Nanobody mutations against a CMP/dCMP-type deaminase domain-containing protein from Candidatus Collierbacteria

Target sequence: MPILLELADRLREARVFSYAPVTDYHVGASILAVSGRICDGANIEIVTLSETGHAEEMAAKSLVMAGEIQLSGRRFIKAVAVCSEGKTAPCGRCRQILEEFCDNCLVIKVDLEENILRISSLERLLPDAFGPSTLGID

Starting nanobody, numbered sequentially along the chain: QVQLQESGGGLVQAGGSLRLSCAASGSISNLDIMGWYRQAPGKQRELVAVIDEDLTNFADSVKGRFTISRDNAKNTVYLQMDSLRPEDTAVYYCNAISFSGPLNWYWGQGTQVTVSS

Backbone model:
């Protein structure tokens, strides 16, 4: 199965579980790890907004909870796919979270009809990033 | 180390057709995704078409006019461009992505397509 299709199918299913009563803005995400494992996420909006969990963040943390760091190391992310109603790439906060676990991973934007809108890399989306290697942490 | 070489660009009148080819050579591992991007003067490089096995996807501006295909035995991707418009004038870049190991992006040097009215 094409990996782009698998990620798009999974994030579409995950988006169904989005919780966004204030903004009605629903996001799904799926992340492929270097091990081949895939975890998914959906945004969970909290009424104060600043406590809102993002889809990409949930997918990354789900991989951590599945033991991916122990299996593959810190740089476990291969590809991230995200779907929302807008044209936006992952927000700056999510780009920073992904930078923690990514060695220049693939970032894919998908529309609600599973069309590929954009294929990019984290390095292009967050150039000259502050990350663990900035502090000498591998 | 992978090199991508585009060919098939040129000057064509509006309504005409061109076929671009991009051959990959060098120390080739799996090229998982191949595609075409274009950049008009003063604009950002934009996605035109991508192919992942049998899955194809196109920018809205070219749907129904362009088709993409791939010959895995030759490590070559093709872009058939029909019903060309002056707005399609750009440098077209071949792209290949390998991520069965570390993520690698490969780019060709580009081929000019000019569509005259």
């Amino acid at each position: 199965m094409p990996i782009l299709l698998e990620l798009a199918d999974r994030l579409r299913e995950a988006r169904v579980f989005s919780y966004a009563p204030v903004t009605d803005y629903h996001v799904g995400a799926s992340i492929l790890a270097v091990s081949g494992r895939i975890c998914d996420g959906a945004n969970i909006e909290i009424v104060t907004l600043s406590e809102t969990g993002h889809a990409e963040e949930m997918a990354a943390k789900s991989l951590v909870m599945a033991g991916e760091i122990q299996l593959s190391g810190r740089r476990f992310i291969k590809a991230v796919a995200v779907c929302s109603e807008g044209k936006t790439a992952p927000c700056g906060r999510c780009r920073q979270i992904l930078e923690e676990f990514c060695d220049n991973c693939l970032v894919i934007k998908v529309d609600l009809e599973e069309n590929i809108l954009r294929i990019s890399s984290l390095e292009r989306l967050l150039p000259d990033a502050f990350g663990p290697s900035t502090l000498g942490i591998d | 180390q992978v090199q991508l070489q585009e060919s098939g660009g040129g000057l064509v009148q509006a309504g005409g057709s061109l076929r671009l080819s991009c051959a990959a050579s060098g120390s080739i591992s799996n090229l998982d995704i191949m595609g075409w991007y274009r950049q008009a003067p003063g604009k950002q490089r934009e996605l035109v078409a991508v192919i992942d096995e049998d899955l194809t996807n196109f920018a809205d501006s070219v749907k129904g006019r362009f088709t993409i295909s791939r010959d895995n035995a030759k490590n070559t991707v093709y872009l058939q461009m029909d019903s060309l418009r002056p707005e399609d004038t750009a440098v077209y870049y071949c792209n290949a992505i390998s991520f069965s190991g570390p993520l690698n992006w490969y780019w060709g040097q580009g081929t000019q397509v000019t569509v005259s009215s």

The structures here were modeled, not measured, so every effect on binding is a prediction.

1. N57L changed a CDR2 asparagine that touched target N115 and I116 and hydrogen bonded to the I116 backbone. What it produced was weaker predicted binding than the starting design. The mutant could not be placed reliably on the target. Leucine is similar in size but has no amide, so it probably could not hold the backbone of this loop.

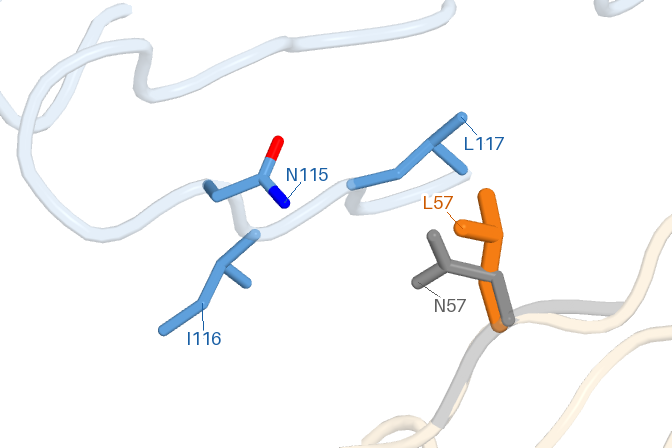
N57L near target N115, I116 and L117, with the old side chain gray, the new one orange and target residues blue. In every panel, a dashed line is a polar contact in that particular model; the text goes by what most predictions agree on, which may be fewer bonds.

2. I33R and V50M replaced a CDR1 contact with target L4 and a CDR2 contact with target I119. What the pair did to modeled binding, relative to the running best, was reduce it. No dependable complex emerged. A charge beside leucine or a longer side chain beside isoleucine could have been responsible, but the two were not separated.

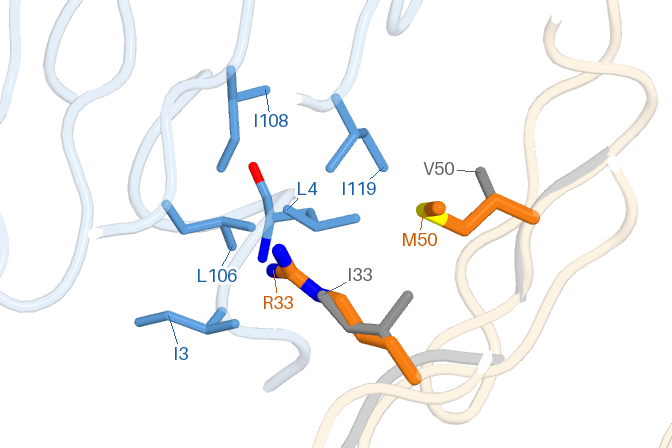
I33R and V50M laid onto the earlier design's pose, near target I3, L4, L106 and I119.

3. Looked at I33P, at the isoleucine resting against target L4. Predicted call: greatly reduced binding. The binding position was uncertain. Proline may have both withdrawn a hydrophobic contact and distorted the backbone at the end of CDR1.

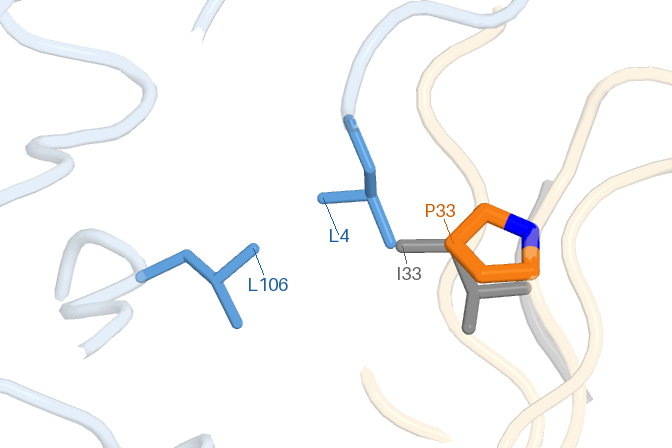
I33P near target L4 and L106.

4. D52S and I97P came together. In CDR2, D52 touched target P2 and L4 and hydrogen bonded to the backbone of I3 and L4; in CDR3, I97 touched target L106. The pair produced much weaker predicted binding, with no trustworthy placement. Serine may have been a poor stand-in for the carboxylate, or proline may have bent CDR3.

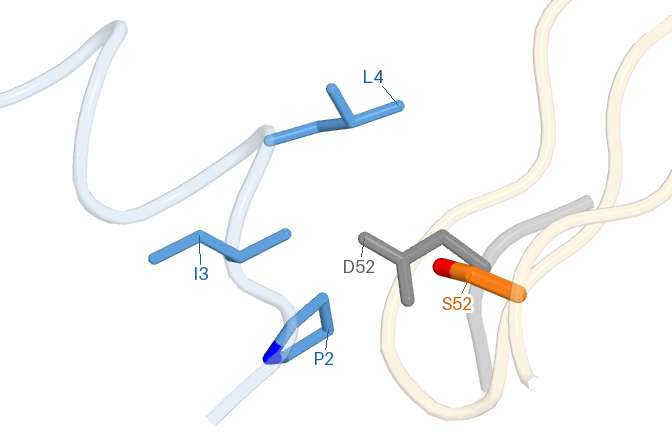
D52S laid onto the earlier design's pose, near target P2, I3 and L4.

5. W105Y changed the CDR3 tryptophan lying across target L106, I119, S120 and S121. What this mutant did to computed binding was reduce it, and the starting design remained the running best. With no reliable complex to inspect, one possibility was that the tyrosine hydroxyl lacked a partner on this partly hydrophobic strand surface.

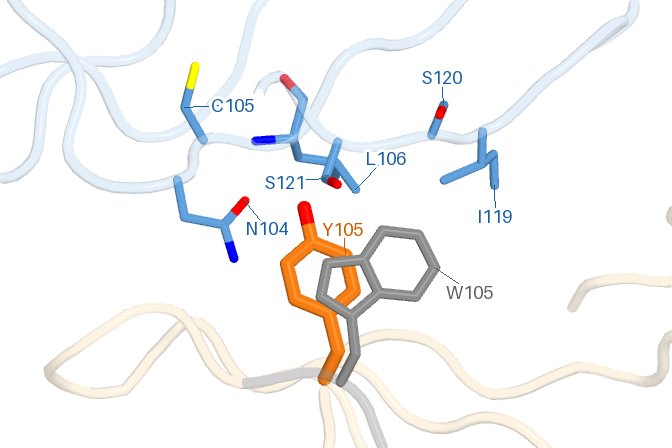
W105Y near target L106, I119, S120 and S121.

6. Looked at W105F, at the same tryptophan over target L106 and I119 to S121. Predicted call: greatly enhanced binding, making this the running best. F105 kept L106, I119 and S120 but no longer reached S121. Binder L47 gained target I119, binder V50 gained target L4, and binder N57 added a hydrogen bond to the target E114 backbone. A compact, wholly nonpolar ring probably let the nanobody seat better than tryptophan or tyrosine did.

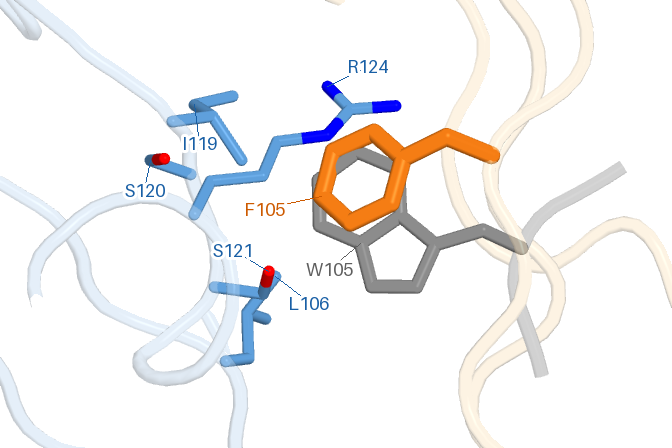
W105F near target L106, I119, S120 and S121.

7. D52E lengthened the acid that touched target P2 and L4 and bonded to the I3 and L4 backbone. What it produced was essentially unaltered predicted binding, and it was not kept. E52 preserved the hydrogen bonds and also rested against I3, while binder V50 lost target I119 and binder F99 lost target A79. Backbone NH groups at the start of a helix suit a carboxylate, and apparently either acid could reach them.

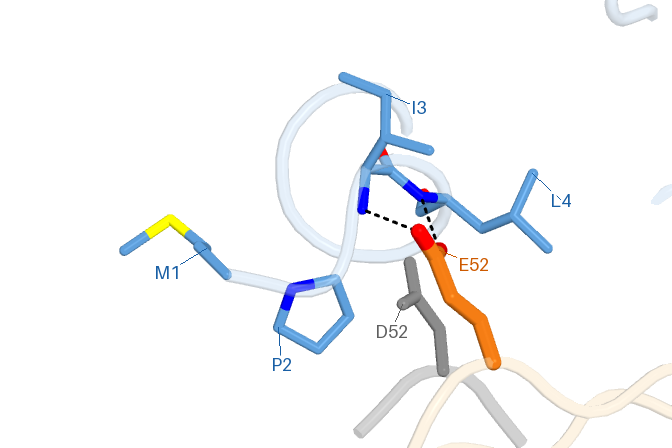
D52E near target P2, I3 and L4.

8. L55M and L103E replaced a CDR2 leucine on target P2, L4 and L5 and a CDR3 leucine on target N104, C105, L106 and S121. What they did to modeled binding was reduce it sharply. M55 traded L5 for I116, and E103 had no lasting contact. Binder L47 and V50 left target I119, and binder N57 lost its bond to target E114. Putting a charge in place of a packed leucine was a plausible cause, though neither mutation was isolated.

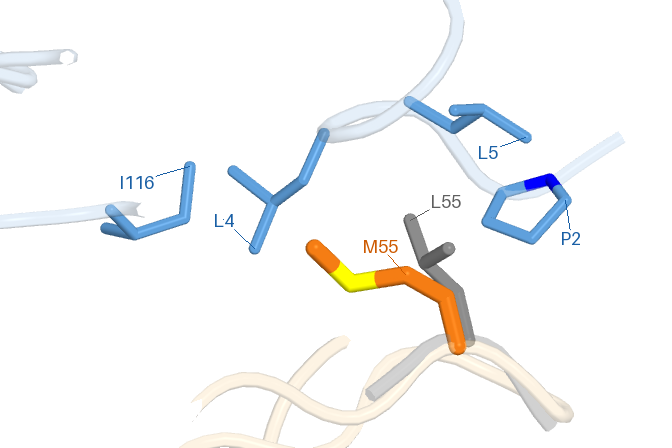
L55M near target P2, L4, L5 and I116.

9. Looked at N57V with F99L. N57 touched target N115 and I116 and bonded to the E114 and I116 backbone, while F99 in CDR3 spanned target I3, L32, K78, A79 and L106. Predicted call: greatly reduced binding. The model settled on no clear complex. Valine lacked the amide and leucine offered less surface than the ring, so either could have contributed.

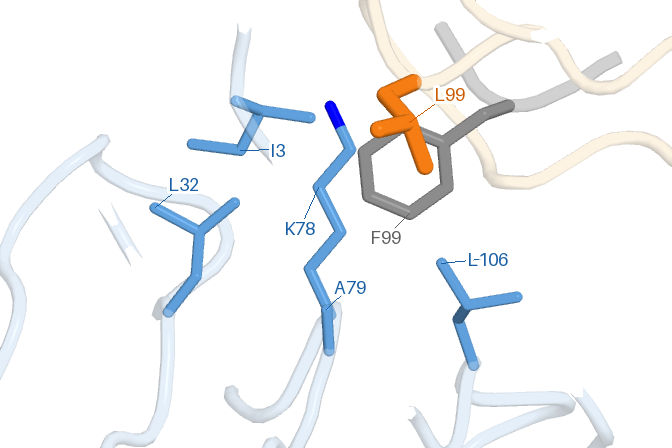
F99L near target I3, L32, K78, A79 and L106.

10. D52E and L55Y changed the acid bonded to the target I3 and L4 backbone and the leucine on target P2, L4 and L5. What they produced was tighter predicted binding, and both joined W105F in the running best. E52 kept the hydrogen bonds and added contact with I3, Y55 touched the same residues as leucine had, and binder L47 and V50 left target I119. Since D52E alone had been neutral, the gain probably came from tyrosine, perhaps because its broad ring covered the start of the helix more fully.

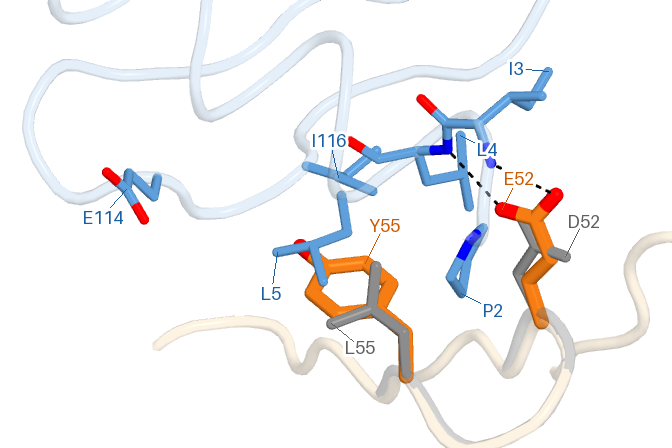
D52E and L55Y near target P2, I3, L4 and L5.

11. L103R replaced the leucine against target N104, C105 and L106. What this mutant did to computed binding, relative to the running best, was reduce it. R103 made no persistent contact, and binder F99 lost target L32 and A79. A new hydrogen bond from binder Y37 to the target I119 backbone and contact between binder L47 and target L117 did not compensate. Like glutamate, arginine seemed to favor solvent over this patch.

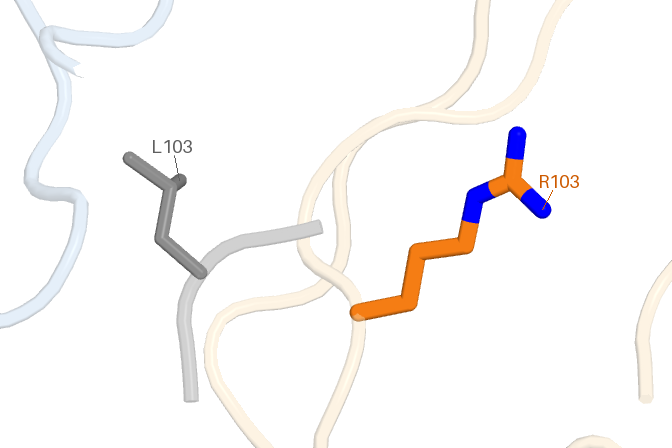
L103R, with the old binder laid onto the new pose and no target residue close enough to draw.

12. Looked at E52V, at the glutamate touching target P2, I3 and L4 and bonded to the I3 and L4 backbone. Predicted call: greatly reduced binding. V52 touched only P2, and the hydrogen bonds were gone. Binder V50 lost target L4, while binder Y55 lost target P2 and L4 and gained I116. The carboxylate had probably anchored the neighboring CDR2 contacts as well as its own.

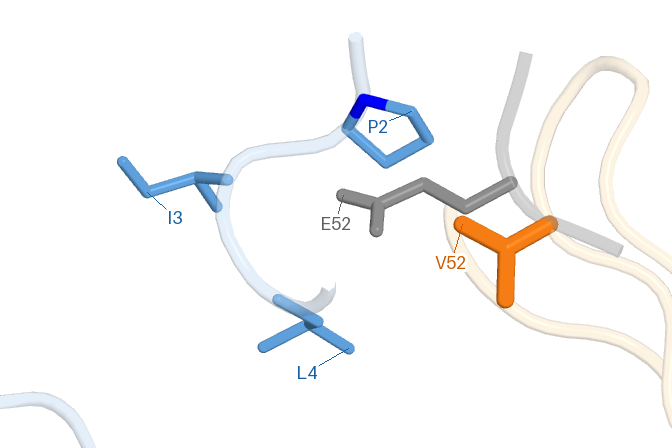
E52V near target P2, I3 and L4.

13. F105P removed the ring on target L106, I119 and S120. What it produced was weaker predicted binding. P105 held no consistent contact, and binder F99 lost target L32, A79 and L106. Binder N104 gained hydrogen bonds to target S121 and E123, and binder L47 reached target L117. The pattern suggested that CDR3 had shifted, with new polar contacts failing to replace the hydrophobic ones.

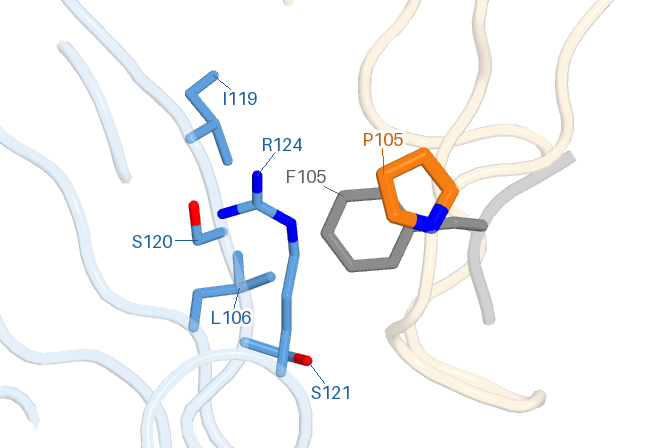
F105P near target L106, I119, S120 and S121.

14. N57F replaced the asparagine that touched target N115 and I116 and bonded to the E114 and I116 backbone. What it did to modeled binding was reduce it. F57 still lay against N115 and I116, but the hydrogen bonds disappeared and binder V50 lost target L4. As with N57L, nonpolar bulk appeared to be no substitute for the amide.

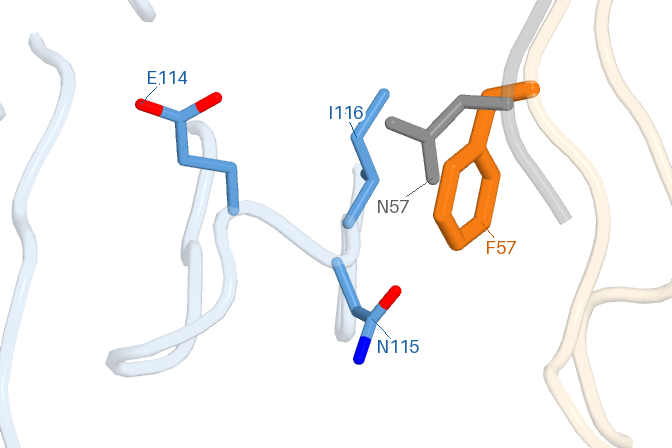
N57F near target E114, N115 and I116.

15. Looked at E52M with F105N, changing the acid on target P2, I3 and L4 and the ring on target L106, I119 and S120. Predicted call: greatly reduced binding. No credible placement was found. The mutant put a nonpolar side chain at a hydrogen bonding site and a polar one at a hydrophobic site, and their shares of the loss could not be told apart.

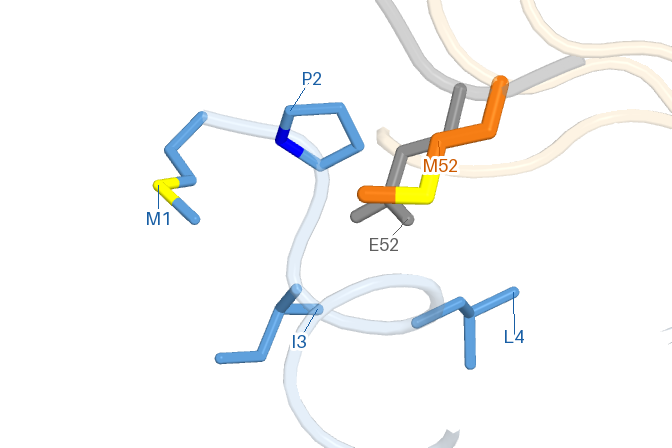
E52M near target M1, P2, I3 and L4.

16. Y55W enlarged the ring on target P2, L4 and L5. What it produced was about the same predicted binding, so tyrosine stayed. W55 kept those contacts and reached target I116, as did binder V50. The site seemed to accept either ring, and the contacts did not explain why the extra reach brought no gain.

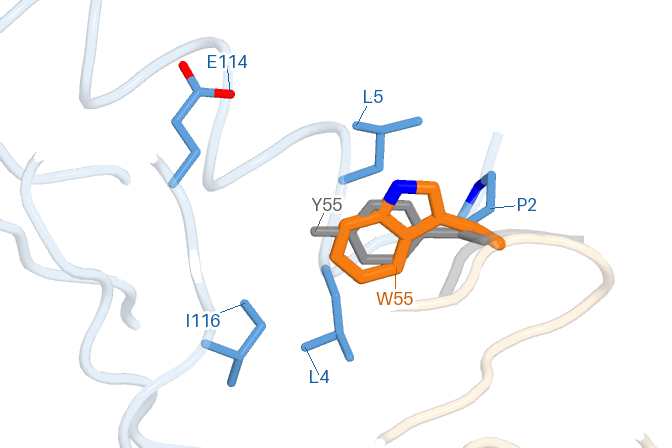
Y55W near target P2, L4, L5 and I116.

17. F105Q replaced the phenylalanine on target L106, I119 and S120. What this mutant did to computed binding was reduce it. Q105 retained only L106, binder N57 lost its bond to target E114, and binder D60 lost its bond to target N115. Binder Y37 bonded to the target I119 backbone, and binder N104 touched target L106 and bonded to the backbone of the target's own N104. These gains apparently could not make up for the missing nonpolar ring.

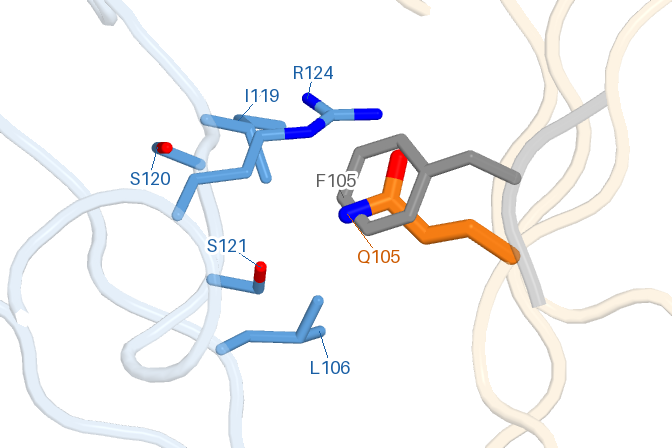
F105Q near target L106, I119, S120 and S121.

The best design overall was mutant 10, carrying D52E, L55Y and W105F. It was predicted to bind far better than the starting nanobody, with a confidently modeled interface.

Final sequence: QVQLQESGGGLVQAGGSLRLSCAASGSISNLDIMGWYRQAPGKQRELVAVIEEDYTNFADSVKGRFTISRDNAKNTVYLQMDSLRPEDTAVYYCNAISFSGPLNFYWGQGTQVTVSS

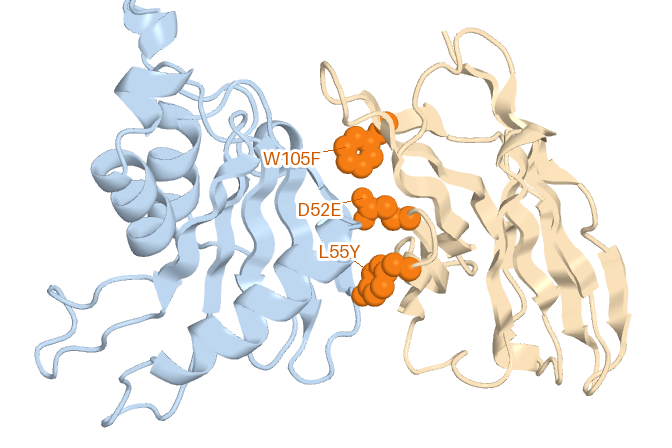
The final complex, with the target pale blue, the binder pale orange and the side chains that differ from the start as orange spheres.

At the start of the target's first helix, the predictions favored an acid at binder position 52, either aspartate or glutamate, to bond to the I3 and L4 backbone. Beside it they favored tyrosine or tryptophan at 55 over target P2, L4 and L5, with binder I33 and V50 left against L4. The backbone of the target loop at E114 and I116 was best served by the amide of binder N57.

On the target strands around L106 and I119, the predictions favored nonpolar CDR3 side chains, above all phenylalanine at 105, along with leucine at 103. Binder I97 and F99 also lay on this surface, although neither was mutated alone. The predictions disfavored nonpolar replacements at 52 or 57, a charge at 103, proline at 33, and tyrosine, glutamine or proline at 105.